# A minibinder for a zinc finger domain-containing protein from Megasphaera

Target sequence: GEAFTAAYLRQCLAGKKRMIKALLLDQHVVAGLGNIYVDEALFVAHIRPDRQAATISRTEVGKLHAAIGRVLAQGLAHGGTTIRDFVDSNGREGTNQSFLQVYGREGMPCPHCGTRLVYTKVSGRGTRYCPHCQRKRRRTQHV

Starting binder sequence: QRYRRYLYPVVRLDADGKIVRALGNVLVTRDADGKIVEVEPDPDGSPNLSDAEKQRLVAIVESRLSKGKPPELKNKEPLN

This is the structural model for those sequences.
């Protein structure tokens, strides 16, 4: 089967007007990430989830590809990603919650810059991101 | 009773052990002692997986975790 490469990802995103998160959730594009790992990967890559896929630069595609690999590898290495804990937990097994950076952390400080993480819906799915680290592309005139 | 839910990715590796595809996720519930009490498809996963594909992923995770192994498929291992 075809390997998930940066070139493959770039080809999947080229010319697409759909939001990047919607495409990443689509099994026929990336396959199998699910809502949690898409949010985590987009945070690591510094890409806002509601950006149109066609606006994602070649450099950003490379960062996203690496981020996807990293968040999946972390989930495997740590015995799964903890997504629901009880209030008085003493758990040590599969405590990948310490590695989740945005999922389930809306209203809390971004682990990178301290900005309050936000919750919204993208394509009907609950979505968490840092509005400072994951900015929309700007068309700004400079010196 | 205290329970924790862990989301396990199921992936395909190439010959060098690098992840070359994500196949889906499986939700594992463990009790306070870390014992697995339930394994089920990711309720917030990819919308395009069929019920059969979801159950194959569950079976992979059950089999691999019972052997102390991560849910990884080799380069040419079929999902089916």
């Amino acid at each position: 089967g075809e390997a998930f490469t940066a070139a493959y990802l770039r080809q999947c995103l080229a010319g697409k007007k759909r939001m990047i998160k919607a495409l990443l959730l689509d099994q026929h594009v990336v396959a199998g990430l699910g809502n949690i790992y898409v949010d985590e990967a987009l945070f690591v890559a510094h890409i806002r989830p509601d950006r149109q896929a066609a606006t994602i630069s070649r450099t950003e595609v490379g960062k996203l590809h690496a981020a996807i690999g990293r968040v999946l590898a972390q989930g495997l290495a740590h015995g799964g990603t903890t997504i629901r804990d009880f209030v008085d937990s003493n758990g040590r097994e599969g405590t990948n919650q310490s590695f989740l950076q945005v999922y389930g952390r809306e209203g809390m400080p971004c682990p990178h810059c301290g900005t309050r993480l936000v919750y919204t819906k993208v394509s009907g799915r609950g979505t968490r991101y840092c509005p400072h680290c994951q900015r929309k592309r700007r068309r700004t005139q400079h010196v | 009773q205290r329970y924790r839910r862990y989301l396990y990715p199921v992936v395909r590796l190439d010959a060098d052990g690098k992840i070359v595809r994500a196949l889906g996720n499986v939700l594992v519930t463990r009790d306070a002692d870390g014992k697995i009490v339930e394994v089920e498809p990711d309720p917030d996963g990819s919308p395009n997986l069929s019920d059969a594909e979801k159950q194959r992923l569950v079976a992979i995770v059950e089999s691999r975790l019972s052997k102390g192994k991560p849910p990884e498929l080799k380069n040419k291992e079929p999902l089916n």

Every structure here, and every rise or fall in binding, comes from computation and has not been checked by experiment.

## The second strand and the loops

We begin with V20→I/V39→A, and the predicted effect is positive. In the binder's second strand, I20 does what valine did, resting against the target's A3 and making a backbone hydrogen bond with F4. Binder position 39 has no lasting contact with either side chain. Isoleucine offers a little more nonpolar surface, but the contacts don't explain the gain. This candidate becomes our reference, the best design so far, on which we build.

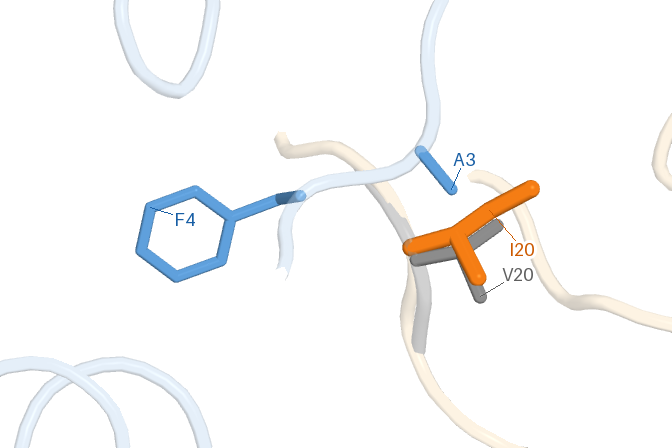
V20→I beside the target's A3 and F4, with the old side chain gray, the new one orange and target residues blue. Only one of the repeated predictions is pictured each time, with dashes for its possible hydrogen bonds; the discussion ignores those that don't recur across predictions.

With L49→K/K69→E, predicted affinity rises. Neither of these binder loop positions held the target before, and now K49 just grazes the target's G32. Elsewhere, binder R21 and A22 engage the target's V29, A22 through a backbone hydrogen bond, so the benefit may be an indirect settling of the second strand. We carry both replacements forward.

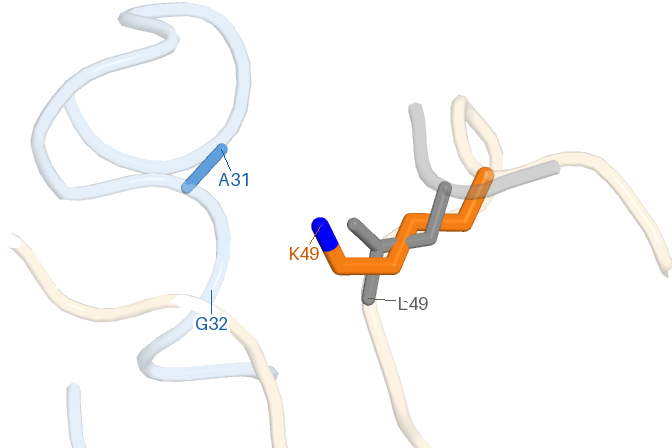
L49→K near the target's A31 and G32.

## The binder's N-terminal stretch

Next comes Y3→M/Y6→H, and predicted binding is essentially unchanged. Binder M3 leans on the target's F86, which the tyrosine only brushed, while binder R2 lets go of it. In the first strand, H6 keeps the contact with the target's G80 and adds T82. A smaller ring seems acceptable here, but we keep the reference.

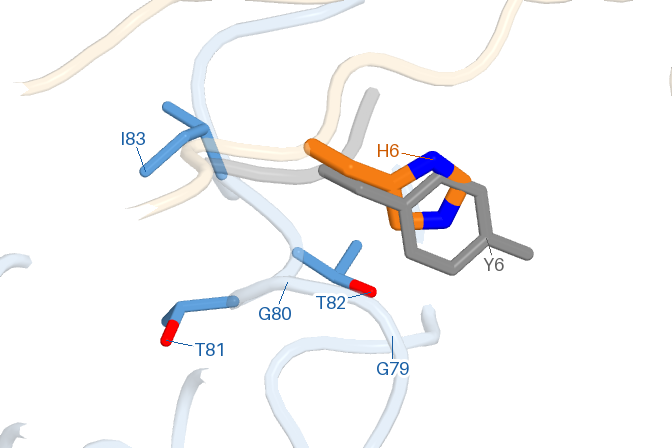
Y6→H along the target's G79 to I83.

R4→V/S46→K is predicted to diminish binding. Binder R4 lay lightly against the target's D85 and N96, and valine only skims T82, R84 and D85. In the loop, binder position 46 gives up the target's A31 for a hydrogen bond to the L25 backbone and a salt bridge with D26. So a new salt bridge is no guarantee of progress, though either replacement could be the cause. Neither is kept.

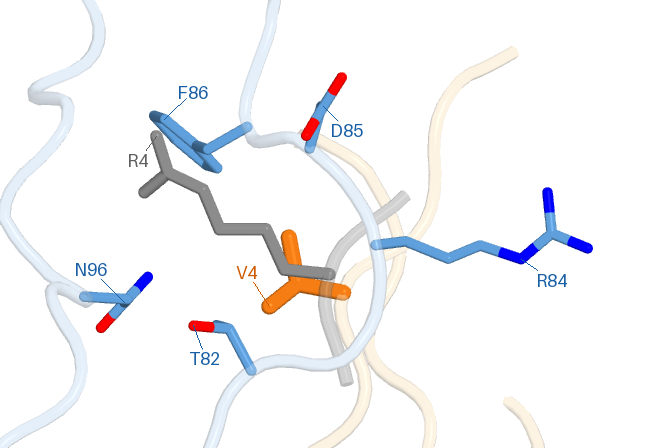
R4→V near the target's T82, R84, D85, F86 and N96.

For Q1→I/R2→Q, predicted affinity stays about level. Binder position 2 moves from the target's F86 to V87, which I1 also grazes, and binder Y3 and R5 take up contact with F86. The tip of the chain appears able to trade partners at little cost. The reference stands.

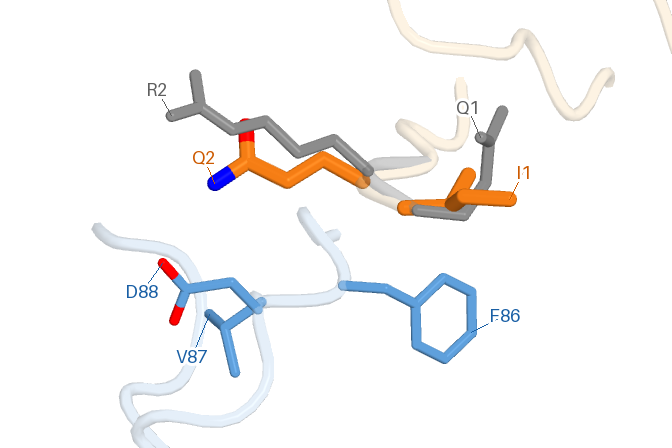
Q1→I/R2→Q beside the target's F86, V87 and D88.

## The first and second strands

Now consider R2→L/P9→D/I19→T/L23→V, where predicted affinity falls sharply. No reliable bound arrangement emerges, so we can only reason from the old contacts. Binder P9 nestled among the target's Y37, L72, G75 and L76, and binder I19 also met L72, while R2 and L23 touched the target's F86 and G32 respectively. Putting a charge and a hydroxyl against the nonpolar patch around L72 is plausibly costly. We discard the set.

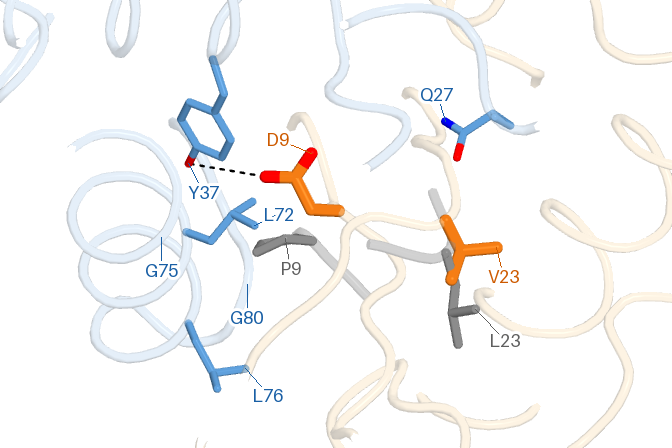
P9→D/L23→V with the target's Q27, Y37, L72, G75, L76 and G80.

The predicted effect of Y3→E/L7→I/D44→E/P71→H is strongly negative. Binder position 7 keeps its backbone hydrogen bonds, but isoleucine, branching closer to the backbone, no longer packs against the target's Y37. Binder E44 reaches the target's Y103 and loses the salt bridge aspartate made with R125. Binder positions 3 and 71 keep their partners, while P9 slips off the target's L72. Looser nonpolar packing is one possible reason, and the reference stays.

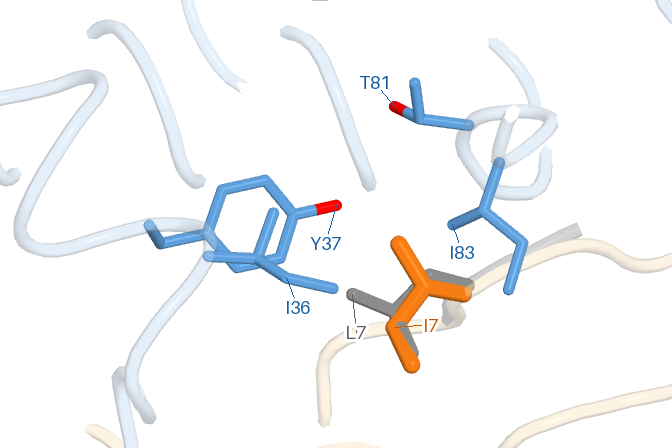
L7→I among the target's I36, Y37, T81 and I83.

R5→S/R21→Y leaves predicted affinity far lower, with no dependable model of the complex. Binder R5 had a backbone hydrogen bond with the target's I83, and binder R21 bonded to the target's E2 backbone and lay against V29. Serine could in principle keep a backbone bond, and a rigid tyrosine might fit poorly at position 21, but we cannot tell which matters. Both are dropped.

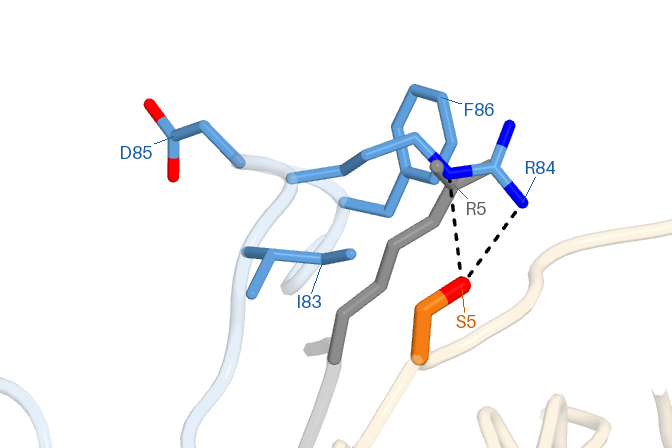
R5→S beside the target's I83 to F86.

With R21→Q/R30→K/E38→S/R56→A, predicted binding is improved. Of these binder positions, only 21 touches the target. Glutamine stays against the target's V29 and exchanges the hydrogen bond to E2 for one to H28, a natural partner for an amide. Binder V11 and A22 also gain contact with the target's L72 and V30, respectively. Glutamine is the tempting explanation, but it is not tested alone, and all four replacements enter the reference.

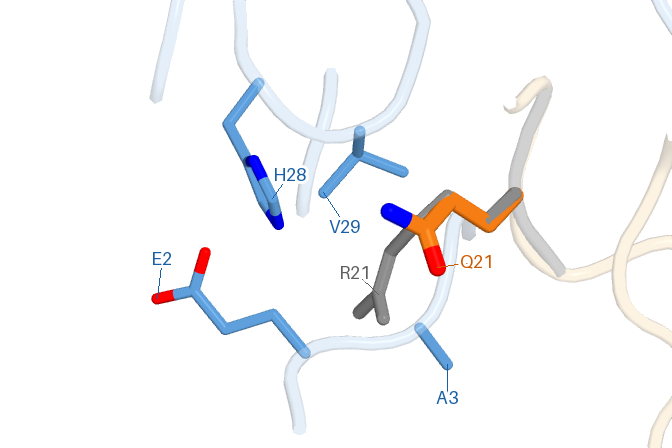
R21→Q near the target's E2, A3, H28 and V29.

R4→N/A22→L/G24→N/N48→K is predicted to diminish binding greatly. Look at binder A22, which sat close enough to form backbone hydrogen bonds with the target's V29 and G32. Leucine reaches the target's L72 but loses those bonds, as though its bulk pushes the strand away. Binder position 4 also loses its salt bridge to the target's D85, and position 48 its hydrogen bond to D26, while position 24 still only grazes G32. We keep none of this.

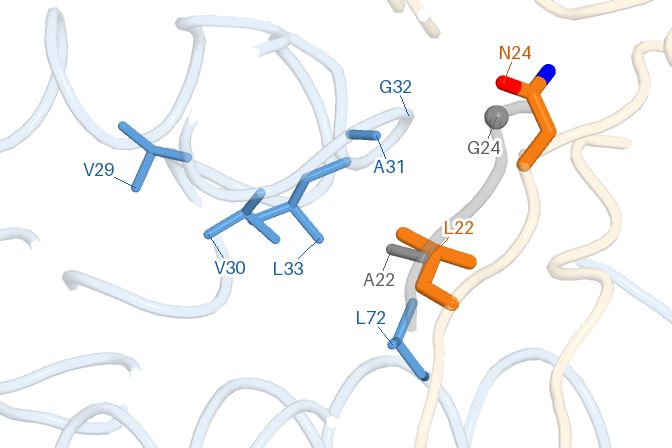
A22→L/G24→N with the target's V29 to L33 and L72.

Predicted affinity drops steeply for R4→A/P9→L. Alanine cannot form the salt bridge with the target's D85. Binder L9 retains the target's Y37 but leaves L72, G75 and L76 for G80, and the binder shifts, with its L7 losing hold of Y37. Being nonpolar may not be enough at position 9, where proline's compact ring could also set the shape of the strand. The reference is unchanged.

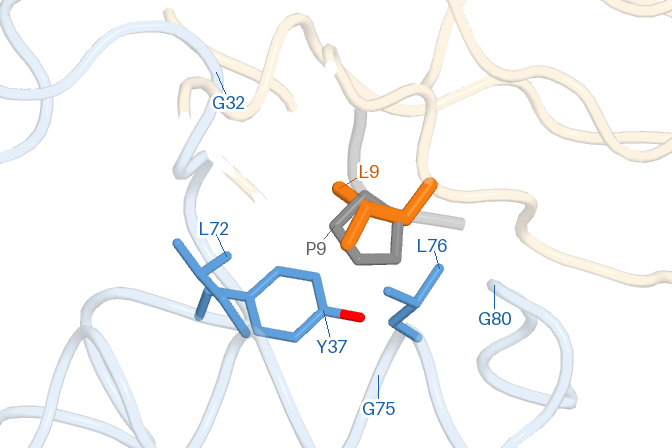
P9→L with the target's G32, Y37, L72, G75, L76 and G80.

For P9→N/Q21→R/K49→L/E72→F, predicted binding is greatly reduced. Binder N9 finds a hydrogen bond to the target's G32 backbone but gives up G75 and L76. Binder R21 returns to the target's E2, leaving H28 and V29, and binder A22 loses its backbone bonds. Binder positions 49 and 72 lose their faint contacts too. Both strands seem less well seated, and we set the candidate aside.

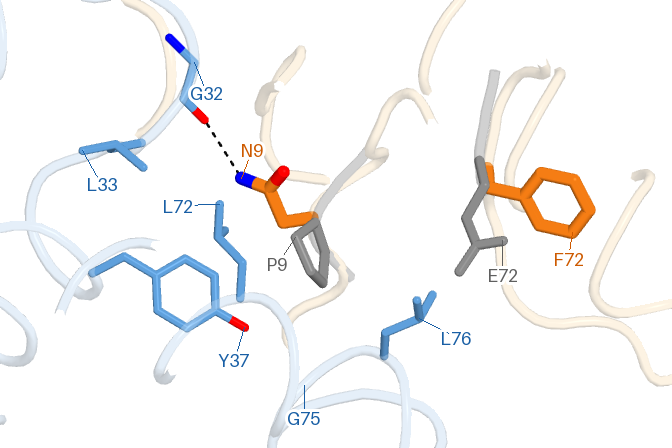
P9→N/E72→F with the target's G32, L33, Y37, L72, G75 and L76.

V11→Y/N48→H has a large negative predicted effect. Binder V11 packed against the target's L72 and L76, and tyrosine keeps both, adding G75 and a hydrogen bond to the L72 backbone. Binder H48 preserves the hydrogen bond to the target's D26. These contacts don't account for the fall, although binder A22 and S46 do lose the target's V30 and A31, perhaps because larger rings disturb the fit. We stay with the reference.

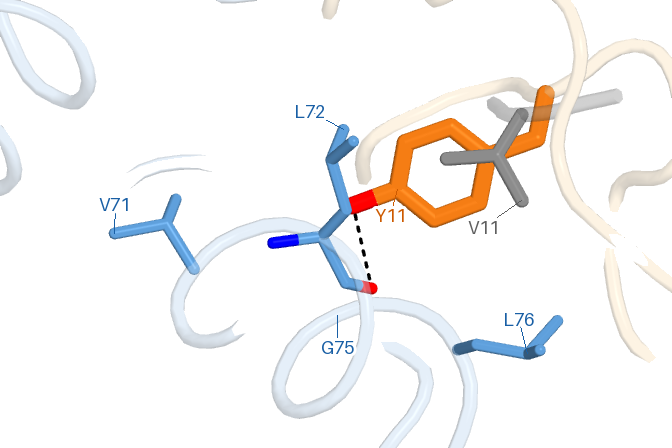
V11→Y against the target's V71, L72, G75 and L76.

## The loop around position 44 and the flanking contacts

Y3→P/L23→I/D44→L/S46→D is predicted to boost binding. Binder position 44 keeps its backbone hydrogen bond with the target's N35, but trades its other bonds to N35 and R125 for packing against I36 and Y103, both good partners for leucine. Binder P3 releases the target's F86, D46 eases away from A31, and I23 still just brushes G32. The first strand also resettles, with binder L7 bonding to the target's G80 instead of T81. The new nonpolar packing may outweigh the lost polar contacts, though nothing isolates it. This is our new reference.

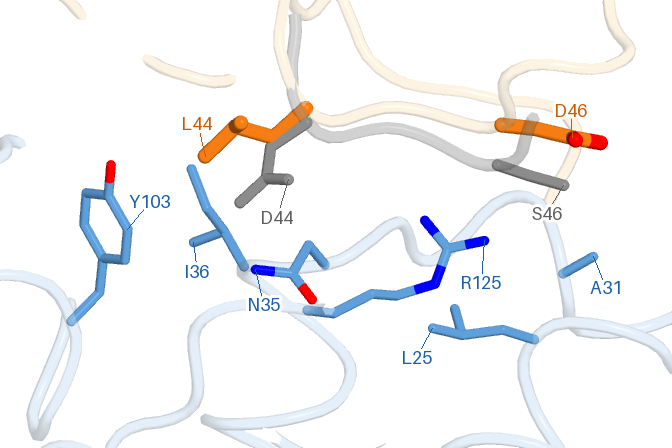
D44→L/S46→D with the target's L25, A31, N35, I36, Y103 and R125.

With R2→M/P9→A, predicted affinity is much lower, and the binder finds no convincing placement. Binder R2 had no lasting contact in this reference, so suspicion falls on the loss of P9 from the target's Y37, L72, G75 and L76. Charged, polar, larger and smaller substitutes have all fared badly there, always alongside other replacements, which suggests that proline itself matters. We keep the reference.

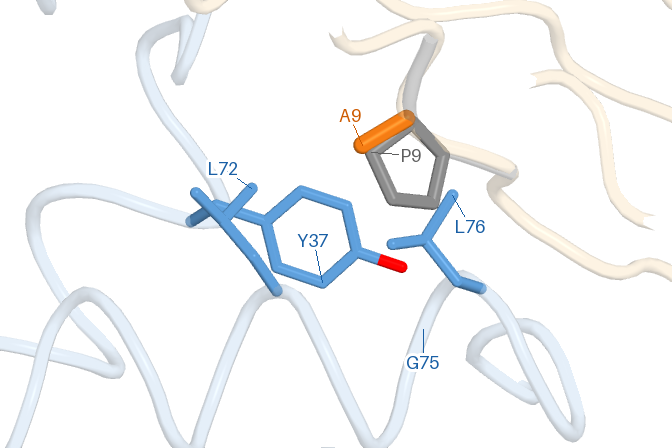
P9→A, laid onto the earlier design's pose, with the target's Y37, L72, G75 and L76.

Y6→T/L44→I makes predicted affinity fall a long way. Binder position 6 moves from the target's G79 to G80, T81 and T82, hydrogen bonding with T82, while binder P9 loses the target's L72. Binder I44 touches only the target's N35, without leucine's backbone bond or its packing on I36 and Y103. Both new side chains branch near the backbone, and at position 44 that shape may spoil the reach. Neither is retained.

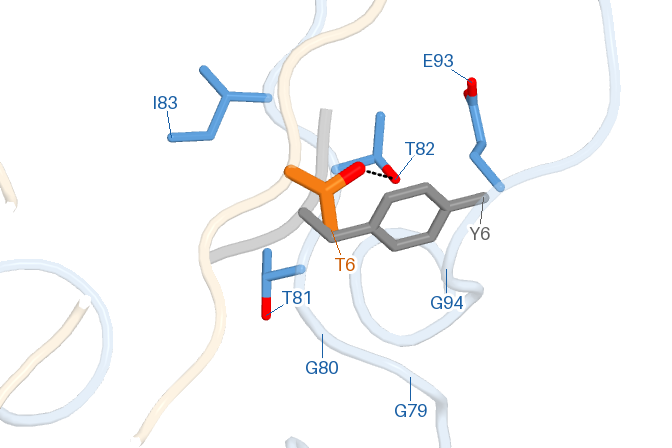
Y6→T with the target's G79 to I83, E93 and G94.

The predicted effect of R2→K/D14→A/P47→D/P71→R is heavily negative, and no trustworthy complex forms in the model. Binder P71 had rested on the target's L76, while D14 and P47 only skimmed the target's A3 and R125, and R2 was free. Removing two prolines might loosen the binder's loops, and arginine is a less obvious partner for leucine, but that is conjecture. The reference holds.

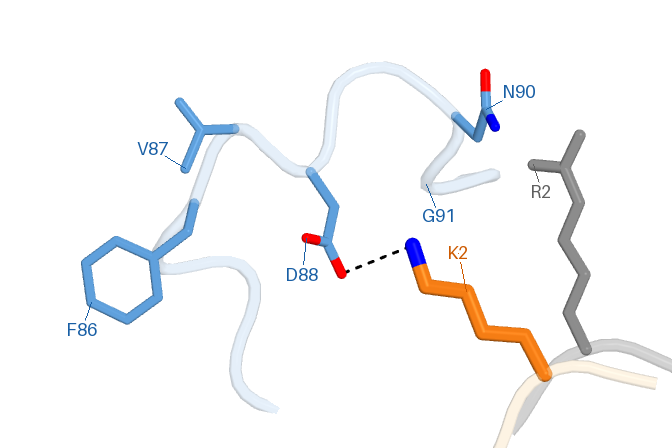
R2→K near the target's F86, V87, D88, N90 and G91.

Predicted binding is sharply reduced by Y8→S/I20→M/D46→R/P70→T. Binder Y8 covered the target's H78 and G79, whereas little serine hardly reaches G80. Binder M20 moves from the target's G1 to E2, A3 and F4, and T70 stays at the fringe of L76. Binder R46 leaves the target's A31 to engage L24 through Q27, much as lysine did earlier. A long cationic side chain there may pull the loop out of place, or the lost aromatic ring may be to blame. We take none forward.

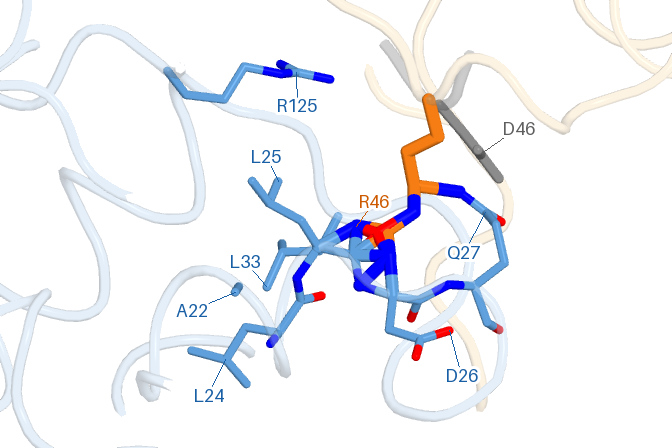
D46→R with the target's A22, L24 to Q27, L33 and R125.

For G24→L/P70→F, predicted affinity is far lower, again without a credible bound structure. Binder G24 only brushed the target's G32, and binder P70 the target's L76. Yet glycine and proline often matter for backbone shape, and the earlier candidate with asparagine at position 24 also fared badly, so there may be little room for a side chain. The reference remains in place.

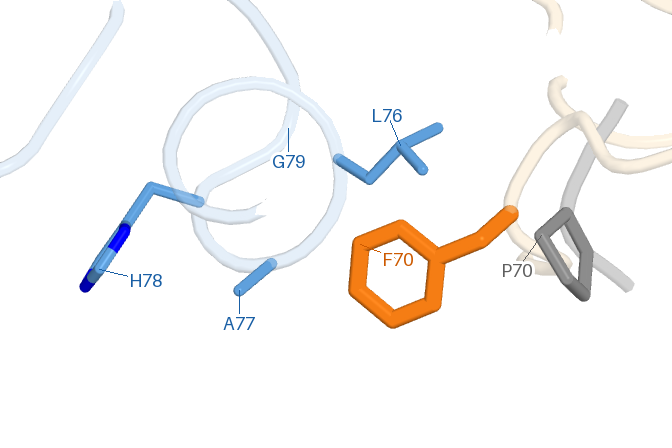
P70→F beside the target's L76 to G79.

## The interface as a whole

The best design is the reference established by Y3→P/L23→I/D44→L/S46→D, which also carries V20→I/V39→A, L49→K/K69→E and R21→Q/R30→K/E38→S/R56→A. Its predicted affinity is far higher than that of the starting binder, and its interface is modelled with confidence.

Final binder sequence: QRPRRYLYPVVRLDADGKIIQAIGNVLVTKDADGKIVSAEPDPLGDPNKSDAEKQALVAIVESRLSKGEPPELKNKEPLN

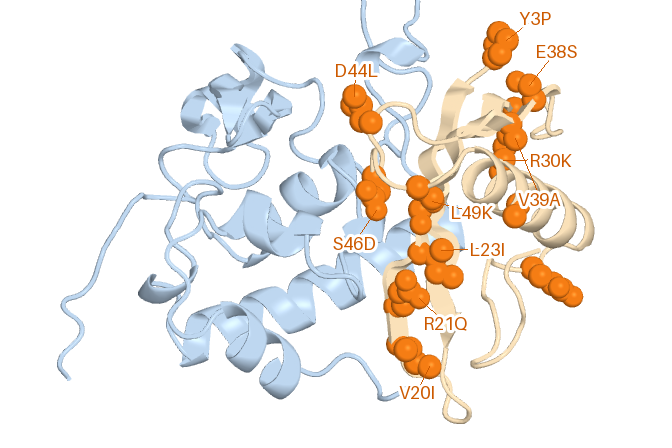
The whole final complex, with the target pale blue, the binder pale orange and side chains that differ from the start as orange spheres.

So what does this target want? Since replacements always came in groups, we read each preference as an inference. The predictions favor a compact nonpolar face against the target's I36, Y37, L72, G75 and L76. On the binder, that means proline at 9 above all, supported by leucine at 7, valine at 11, isoleucine at 19 and proline at 71, with rings at 6 and 8 lying along the target's H78 and G79.

They also favor a second strand held close to the target's V29 through L33. Small binder residues, alanine at 22 and glycine at 24, appear to allow that approach, while binder Q21 hydrogen bonds to the target's H28 and binder N25 to the L33 backbone. In the binder's loop, leucine at 44 suits the target's I36 and Y103. The binder's first three positions seem comparatively forgiving.

The predictions argue against replacing binder P9, adding bulk at 11, 22 or 24, using isoleucine at 7 or 44, and placing lysine or arginine at 46. Candidates that give up binder R4 or N48 also fare poorly. An extra hydrogen bond or salt bridge appears to be worth little here if it unseats the strands from the target.